The starting design was a nanobody of 119 residues that sat across a strand and the neighbouring helices of its target, a bacterial rhodanese domain-containing protein. All structures and binding effects described here were computed rather than measured, and may be mistaken.

Target sequence: MSKSLADLVREALTEVREISPEEVRALLDRPDRGGWEIVDVREADEYAAGHVPGARHYPRGFLEVKADLEHAKRDAWLSSGRERPMILYCGGGNRSALAVQALQRMGFTRLLSMAEGWHGWTDRGYPVATPG

Starting design: QVQLQESGGGLVQAGGSLRLSCAASGIIIGINSMAWYRQTPGKQRERIAIIQSSGRTNYVDSVKGRFTISRDDAKNTMYLQMNSLIPEDTAVYYCNLFSIADGVWNEFWGRGTQVTVSS

Backbone model:
Amino acid sequence: MSKSLADLVREALTEVREISPEEVRALLDRPDRGGWEIVDVREADEYAAGHVPGARHYPRGFLEVKADLEHAKRDAWLSSGRERPMILYCGGGNRSALAVQALQRMGFTRLLSMAEGWHGWTDRGYPVATPG
Amino acid sequence: QVQLQESGGGLVQAGGSLRLSCAASGIIIGINSMAWYRQTPGKQRERIAIIQSSGRTNYVDSVKGRFTISRDDAKNTMYLQMNSLIPEDTAVYYCNLFSIADGVWNEFWGRGTQVTVSS
Repeated sequence: MSKSLADLVREALTEVREISPEEVRALLDRPDRGGWEIVDVREADEYAAGHVPGARHYPRGFLEVKADLEHAKRDAWLSSGRERPMILYCGGGNRSALAVQALQRMGFTRLLSMAEGWHGWTDRGYPVATPG
Repeated sequence: QVQLQESGGGLVQAGGSLRLSCAASGIIIGINSMAWYRQTPGKQRERIAIIQSSGRTNYVDSVKGRFTISRDDAKNTMYLQMNSLIPEDTAVYYCNLFSIADGVWNEFWGRGTQVTVSS
């Protein structure tokens, strides 16, 4: 019997901790986001249409490649982030839960997934940024 | 200051039920993830149930279908309904709350409540 998306997310959430949009919103009011980085793992068109202020963009499809310590196409900032406090988010919290699970298995220790994702953020009327 | 206080533990016969409560003060629980852990002597604490900030719940296999985690935001209290108890459920049960106040990764713990299941 094959697993559904819901099955995969349920499994991920046994290892992954969520953070609420309200908590993330409160971090924006603190100097330097209280030391937390925000990472949007959605696709390029989603990020361009609007994202959480200050969010970096690392689409889930290449996340592990960009995070790897040895891969030739690694990203310097992400691949050095195993101790960096980072909050990942997607549209609704499913893709980001899976992304956090993957990175935790690669040795990342300070990760959270934002519950409800971008939809939860915009439903609350919270600030929106766009690329330059 | 954040304080968590468990209650509802005690002695119960196998097959019975208990409801544990965790009252929180100094923090609003409705936007935080909370969990129940349990510990038997000489072993590490085991997270057995979690209620995420989204309201999504997860359980370890050994309690799935028998235990239910819930919260009442108006009372600022989390619960663990424990049904069909077996002697292997005997442990100290701890309430846990996760927060990133001031950007710091914090876990807050209650003092624990003893649950003893007799055969």

Residues are numbered sequentially along each chain, without an antibody scheme. In the binder's CDR2 loop, Gln52 and Asn58 hydrogen-bonded to the target backbone, while Arg56 formed a salt bridge with target Glu18. CDR1 lay along the target between Arg17 and Glu23. In CDR3, Phe98, Ile100 and Trp105 covered a hydrophobic patch formed by target Ile19, Leu27, Trp36 and Leu112. Each variant was compared with its parent sequence, the best design up to that point.

The first variant, N32L in CDR1, was a better predicted binder and became the parent sequence. Leucine lay against target Glu23, to which asparagine had hydrogen-bonded, and binder Ser54 gained a backbone hydrogen bond to target Glu18. The original polar contact appeared dispensable.

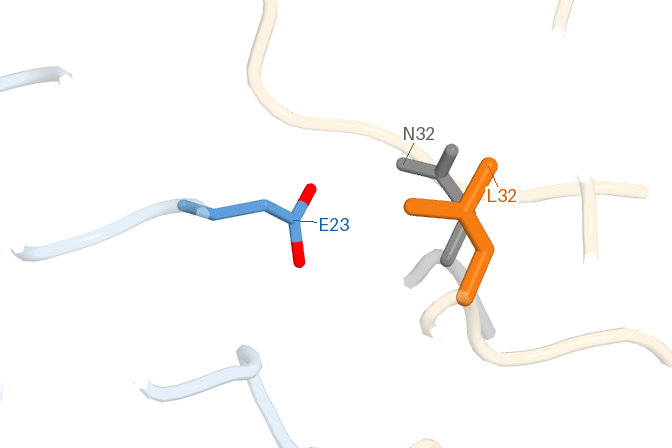
N32L beside target Glu23, with the old side chain in gray, the new one in orange and target residues in blue. Throughout, dashed lines are the polar contacts of just the one model drawn; the description keeps to bonds found in a majority of the models.

I50Y+Q52S+N58D+G103L scored far below the parent sequence. It could not be placed reliably on the target, so its contacts were unknown. The replaced residues had supplied packing against target Arg17, hydrogen bonds to the target backbone and a main-chain bond to target Trp36, any of which might have mattered.

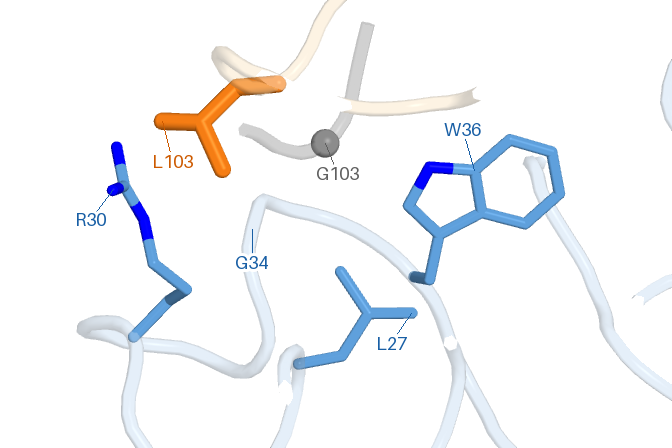
G103L with target Leu27, Arg30, Gly34 and Trp36.

S33G+S54P+R56Y+E107Y was predicted to destabilize the complex greatly, and gave no dependable binding geometry. Tyrosine could not reproduce the salt bridges from binder Arg56 to target Glu18 or from binder Glu107 to target Arg17. Both serines had also hydrogen-bonded to Glu18, so the polar network was probably disturbed at several points.

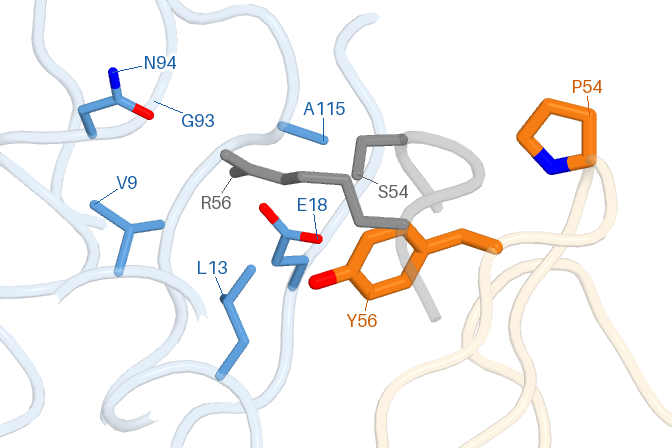
R56Y and S54P near target Leu13, Glu18 and Asn94.

L32T was predicted to be tolerated but brought no gain, and leucine was kept. Threonine only grazed target Glu23, while binder Ile31 recovered a backbone hydrogen bond to target Ser20, perhaps offsetting the reduced packing.

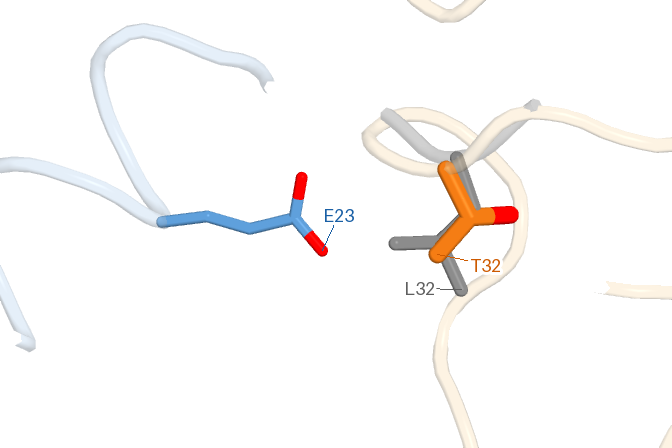
L32T beside target Glu23.

N58D, in CDR2, gave a poorer predicted binder. Asparagine had hydrogen-bonded to the backbone of target Arg10 and rested against Leu13 and Thr14, whereas aspartate scarcely reached Thr14. CDR3 also lost packing against target Leu112 and Arg30. An amide can donate a hydrogen bond to a backbone carbonyl and a carboxylate cannot, which probably explained the cost of so small a swap.

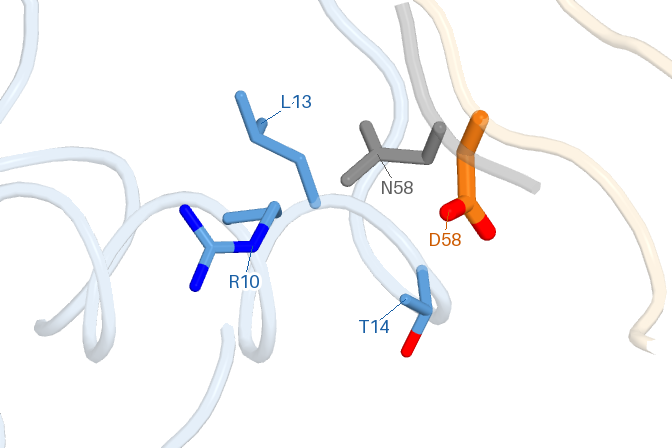
N58D with target Arg10, Leu13 and Thr14.

S54Y+S99T+I100L+G103L was expected to be a much weaker binder. Tyr54 added packing against target Glu18 and Ala115, and Leu103 against target Leu27, Arg30 and Gly34. However, the backbone bonds from binder positions 100 and 103 to target Glu23 and Trp36 disappeared, as did the contacts of position 100 with target Ile19 and Leu112. The added bulk apparently did not compensate for a less well seated CDR3.

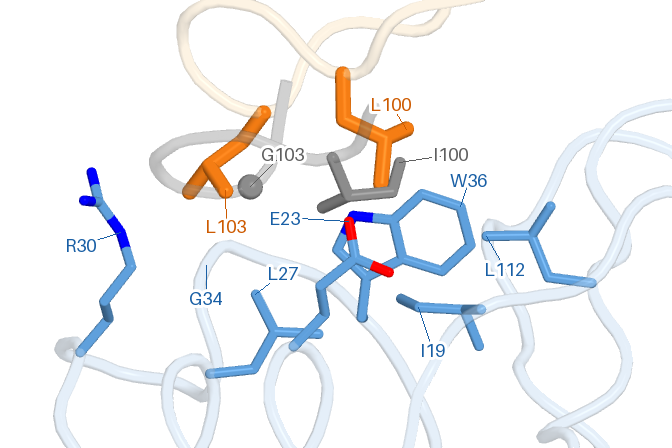
I100L and G103L among target Ile19, Leu27, Arg30 and Trp36.

L32E+S53H+R56H+G103D was predicted to be severely damaging, and the modelled complex was too uncertain to interpret. Histidine, shorter than arginine and mostly uncharged, was unlikely to preserve the salt bridge to target Glu18, and Glu32 may have been repelled by target Glu23. Neither effect was tested alone.

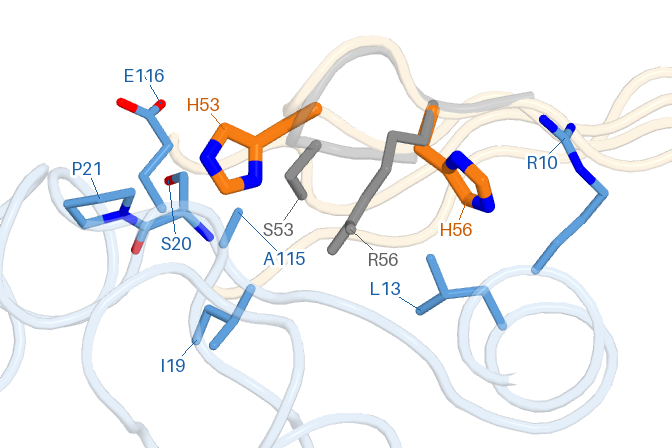
R56H and S53H laid onto the parent's pose, near target Leu13, Ile19 and Ser20.

S54A scored about level with the parent sequence and was not carried forward. Alanine gave up the serine's hydrogen bonds to target Glu18 and merely brushed target Ala115, while binder Ser33 and Arg47 found new bonds to target Arg17 and the Leu13 backbone, respectively. This CDR2 hydroxyl seemed replaceable, possibly because its neighbours could adjust.

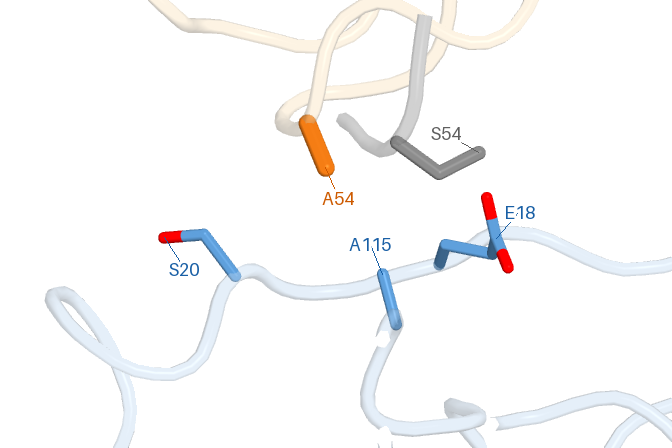
S54A with target Glu18, Ser20 and Ala115.

S53A+R56S+F98Y+D102G was predicted to destabilize the complex. Ala53 and Tyr98 maintained the packing of their predecessors, but Ser56 and Gly102 lost the salt bridges to target Glu18 and Arg30. The arginine's hydrogen bonds to target Gly93 and Asn94 went too, making these polar losses the likelier cause.

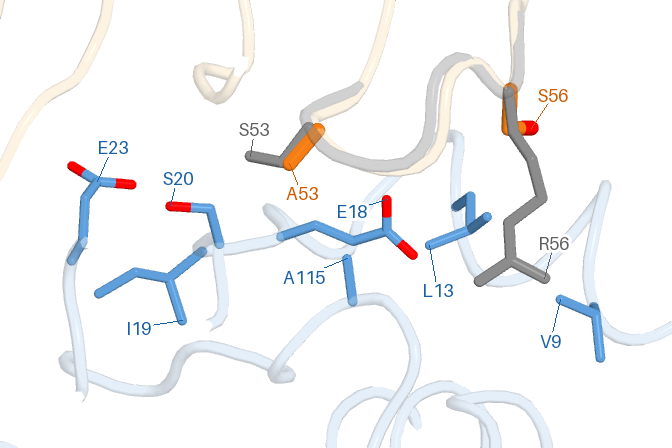
S53A and R56S near target Leu13, Glu18 and Ser20.

M34L left predicted binding essentially unchanged, and methionine was retained. Neither side chain at this CDR1 position made lasting contact with the target, consistent with the neutral result.

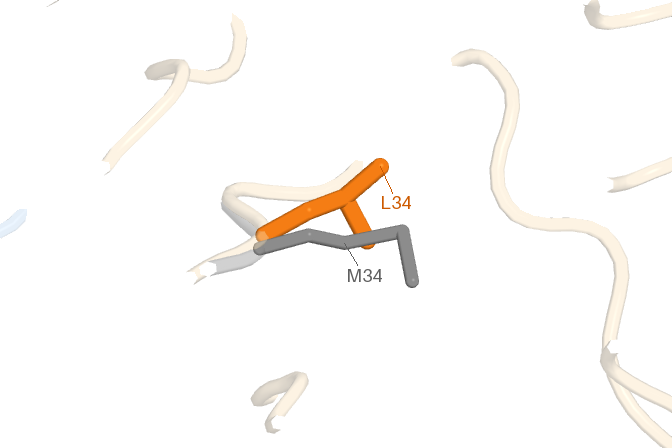
M34L, with no target residue close enough to be drawn.

S33T+S53T+R56Y+G103N scored below the parent sequence. Tyr56 still leaned on target Leu13 but made none of the arginine's polar contacts, and Thr33 lost the bond to the target Glu18 backbone. Asn103 bonded to target Arg30 in place of Trp36. Binder Asn58 also released the target Arg10 backbone, suggesting that the disturbance spread beyond the swapped residues.

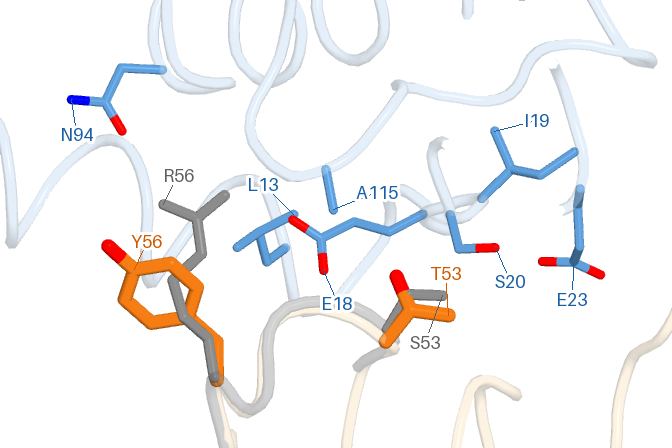
R56Y and S53T with target Leu13, Glu18, Ser20 and Asn94.

S99Y, in CDR3, was expected to be a weaker binder. Both residues made only glancing contact with target Glu23, so the local contacts did not explain the result. Elsewhere, binder Ser33 and Gln52 lost bonds to the target backbone at Glu18 and Leu13, hinting that the large ring altered how the other loops sat.

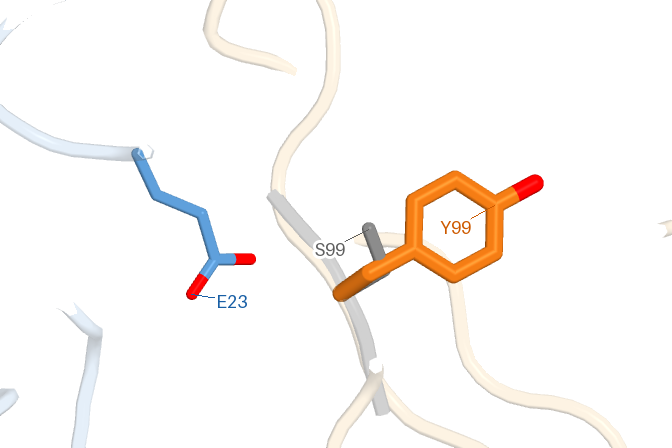
S99Y beside target Glu23.

L32R+S33A+S53N+G103L was a far poorer predicted binder, for which no trustworthy placement emerged. In the parent sequence, Ser33 had bonded to the target Glu18 backbone and Gly103 to target Trp36. Glycine permits backbone conformations that other residues resist, so leucine may have strained CDR3, although its effect could not be separated from the others.

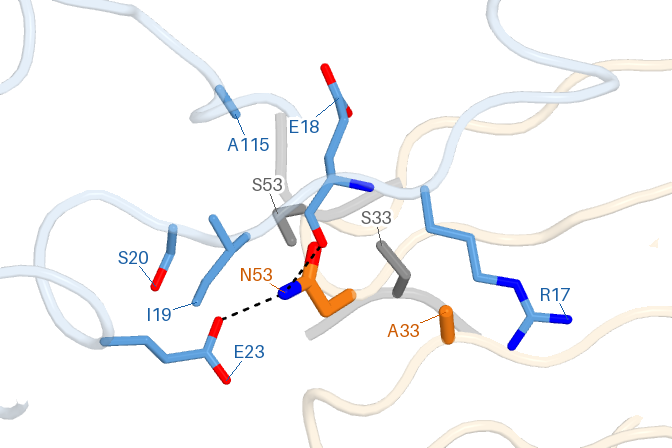
S53N and S33A near target Arg17, Glu18 and Ser20.

I31K+I100L+D102N+V104E was predicted to stabilize the complex and became the new parent sequence. Lys31 exchanged packing against target Ser20 and Glu22 for a salt bridge with target Glu116, despite the like charge of target Arg124 nearby. Leu100 kept the backbone bond to target Glu23, Asn102 replaced the salt bridge to target Arg30 with a hydrogen bond, and Glu104 had no persistent partner. The new charge pair may have helped, but no swap could be credited individually.

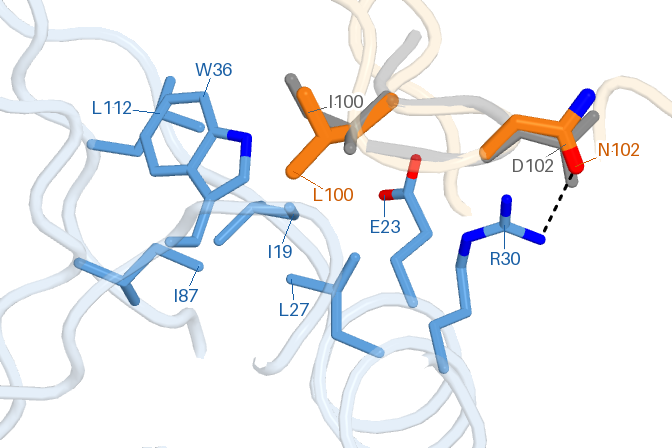
I100L and D102N among target Ile19, Glu23, Arg30 and Trp36.

I29G+S99T+N102D+E107D scored above that parent sequence and replaced it. In CDR3, Thr99 hydrogen-bonded to target Glu23 and Asp107 formed a salt bridge with target Arg17, where both predecessors had made only marginal contact. The restored Asp102 hardly met target Arg30. In CDR1, Ile28 settled against target Ala26, perhaps freed by the adjacent glycine, while Lys31 lost its salt bridge. Together, the gains apparently outweighed the losses.

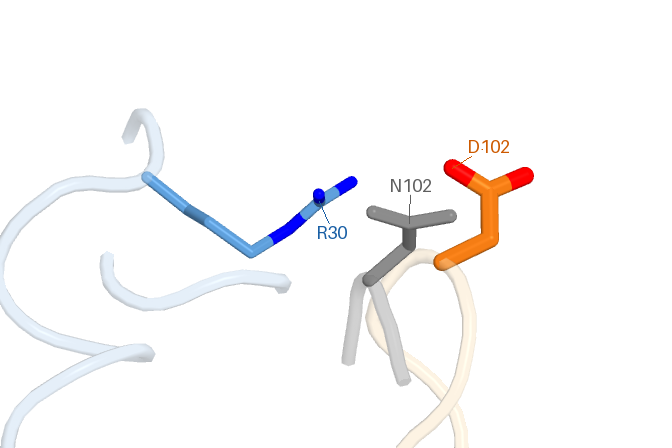
N102D beside target Arg30.

S33G+S53A+F98L+G103D was predicted to be highly damaging, and its position on the target remained unresolved. The swaps removed the hydroxyl that had bonded to the target Glu18 backbone and the aromatic ring that had covered target Arg17, Ile19 and Leu112. These losses, along with the replacement of binder Gly103, plausibly undermined both the polar and the hydrophobic parts of the interface.

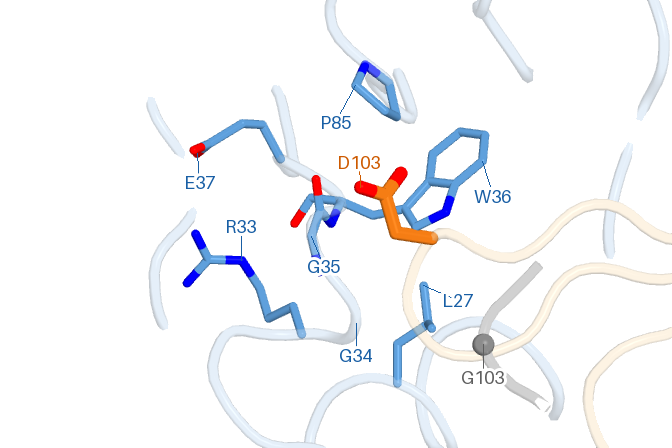
G103D laid onto the parent's pose, near target Leu27, Gly34, Trp36 and Glu37.

K31Y+S53N+R56N+D107N scored far below the parent sequence. The binder shifted, and neither Tyr31 nor Asn53 held a steady contact. Asn56 barely reached target Glu18, while Asn107 kept only a hydrogen bond to target Arg17. The loss of these salt bridges, along with bonds from binder Ser33 and Gln52 to the target backbone, probably contributed.

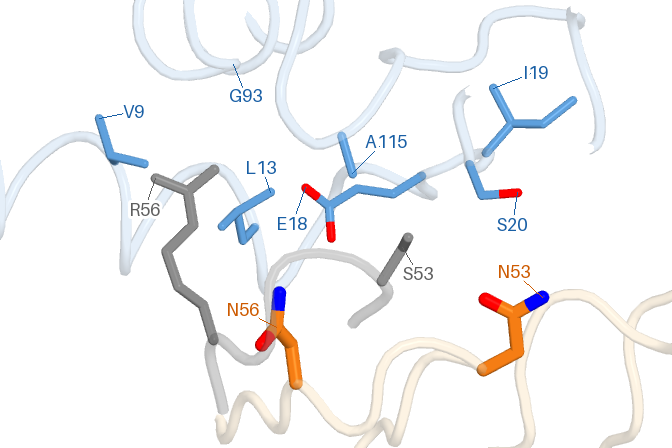
R56N and S53N with target Val9, Leu13, Glu18 and Ile19.

The best design overall therefore carried I29G+I31K+N32L+S99T+I100L+V104E+E107D. It was a far better predicted binder than the starting design, with a confidently modelled interface.

Final design: QVQLQESGGGLVQAGGSLRLSCAASGIIGGKLSMAWYRQTPGKQRERIAIIQSSGRTNYVDSVKGRFTISRDDAKNTMYLQMNSLIPEDTAVYYCNLFTLADGEWNDFWGRGTQVTVSS

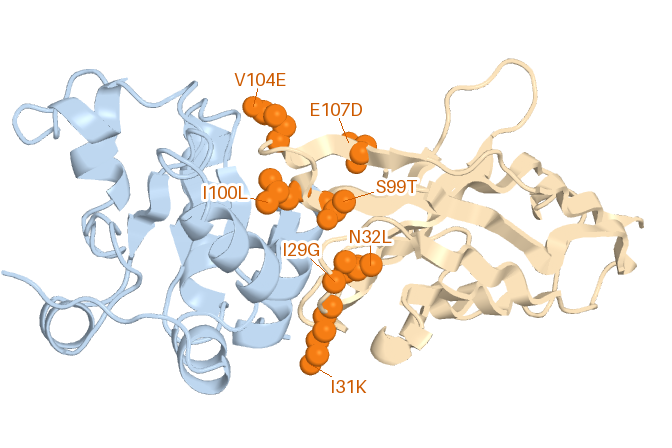
The whole final complex, with the target in pale blue, the binder in pale orange and the side chains that differ from the start as orange spheres.

Against this target, the predictions favored a binder that hydrogen-bonded to the exposed backbone between target Arg10 and Glu18, using Ser33, framework Arg47, Gln52 and Asn58. The amide at position 58 had the most direct support, since aspartate alone was predicted to be damaging. Large hydrophobic side chains at binder positions 98, 100 and 105 covered the patch around target Ile19, Leu27, Trp36 and Leu112, and Thr99 bonded to target Glu23. Complementary charges completed the interface, pairing binder Arg56 with target Glu18, binder Asp107 with target Arg17, and binder Glu104 with target Arg110.

The predictions also favored leucine over asparagine at binder position 32, and allowed threonine there, leucine at 34 and alanine at 54. They argued against an acid at 58 and a bulky ring at 99. Every variant that replaced binder Ser33, Ser53, Arg56 or Gly103 scored below its parent, although always alongside other swaps, so the cautious choice was to keep the small serines, the long cationic arginine and the flexible glycine.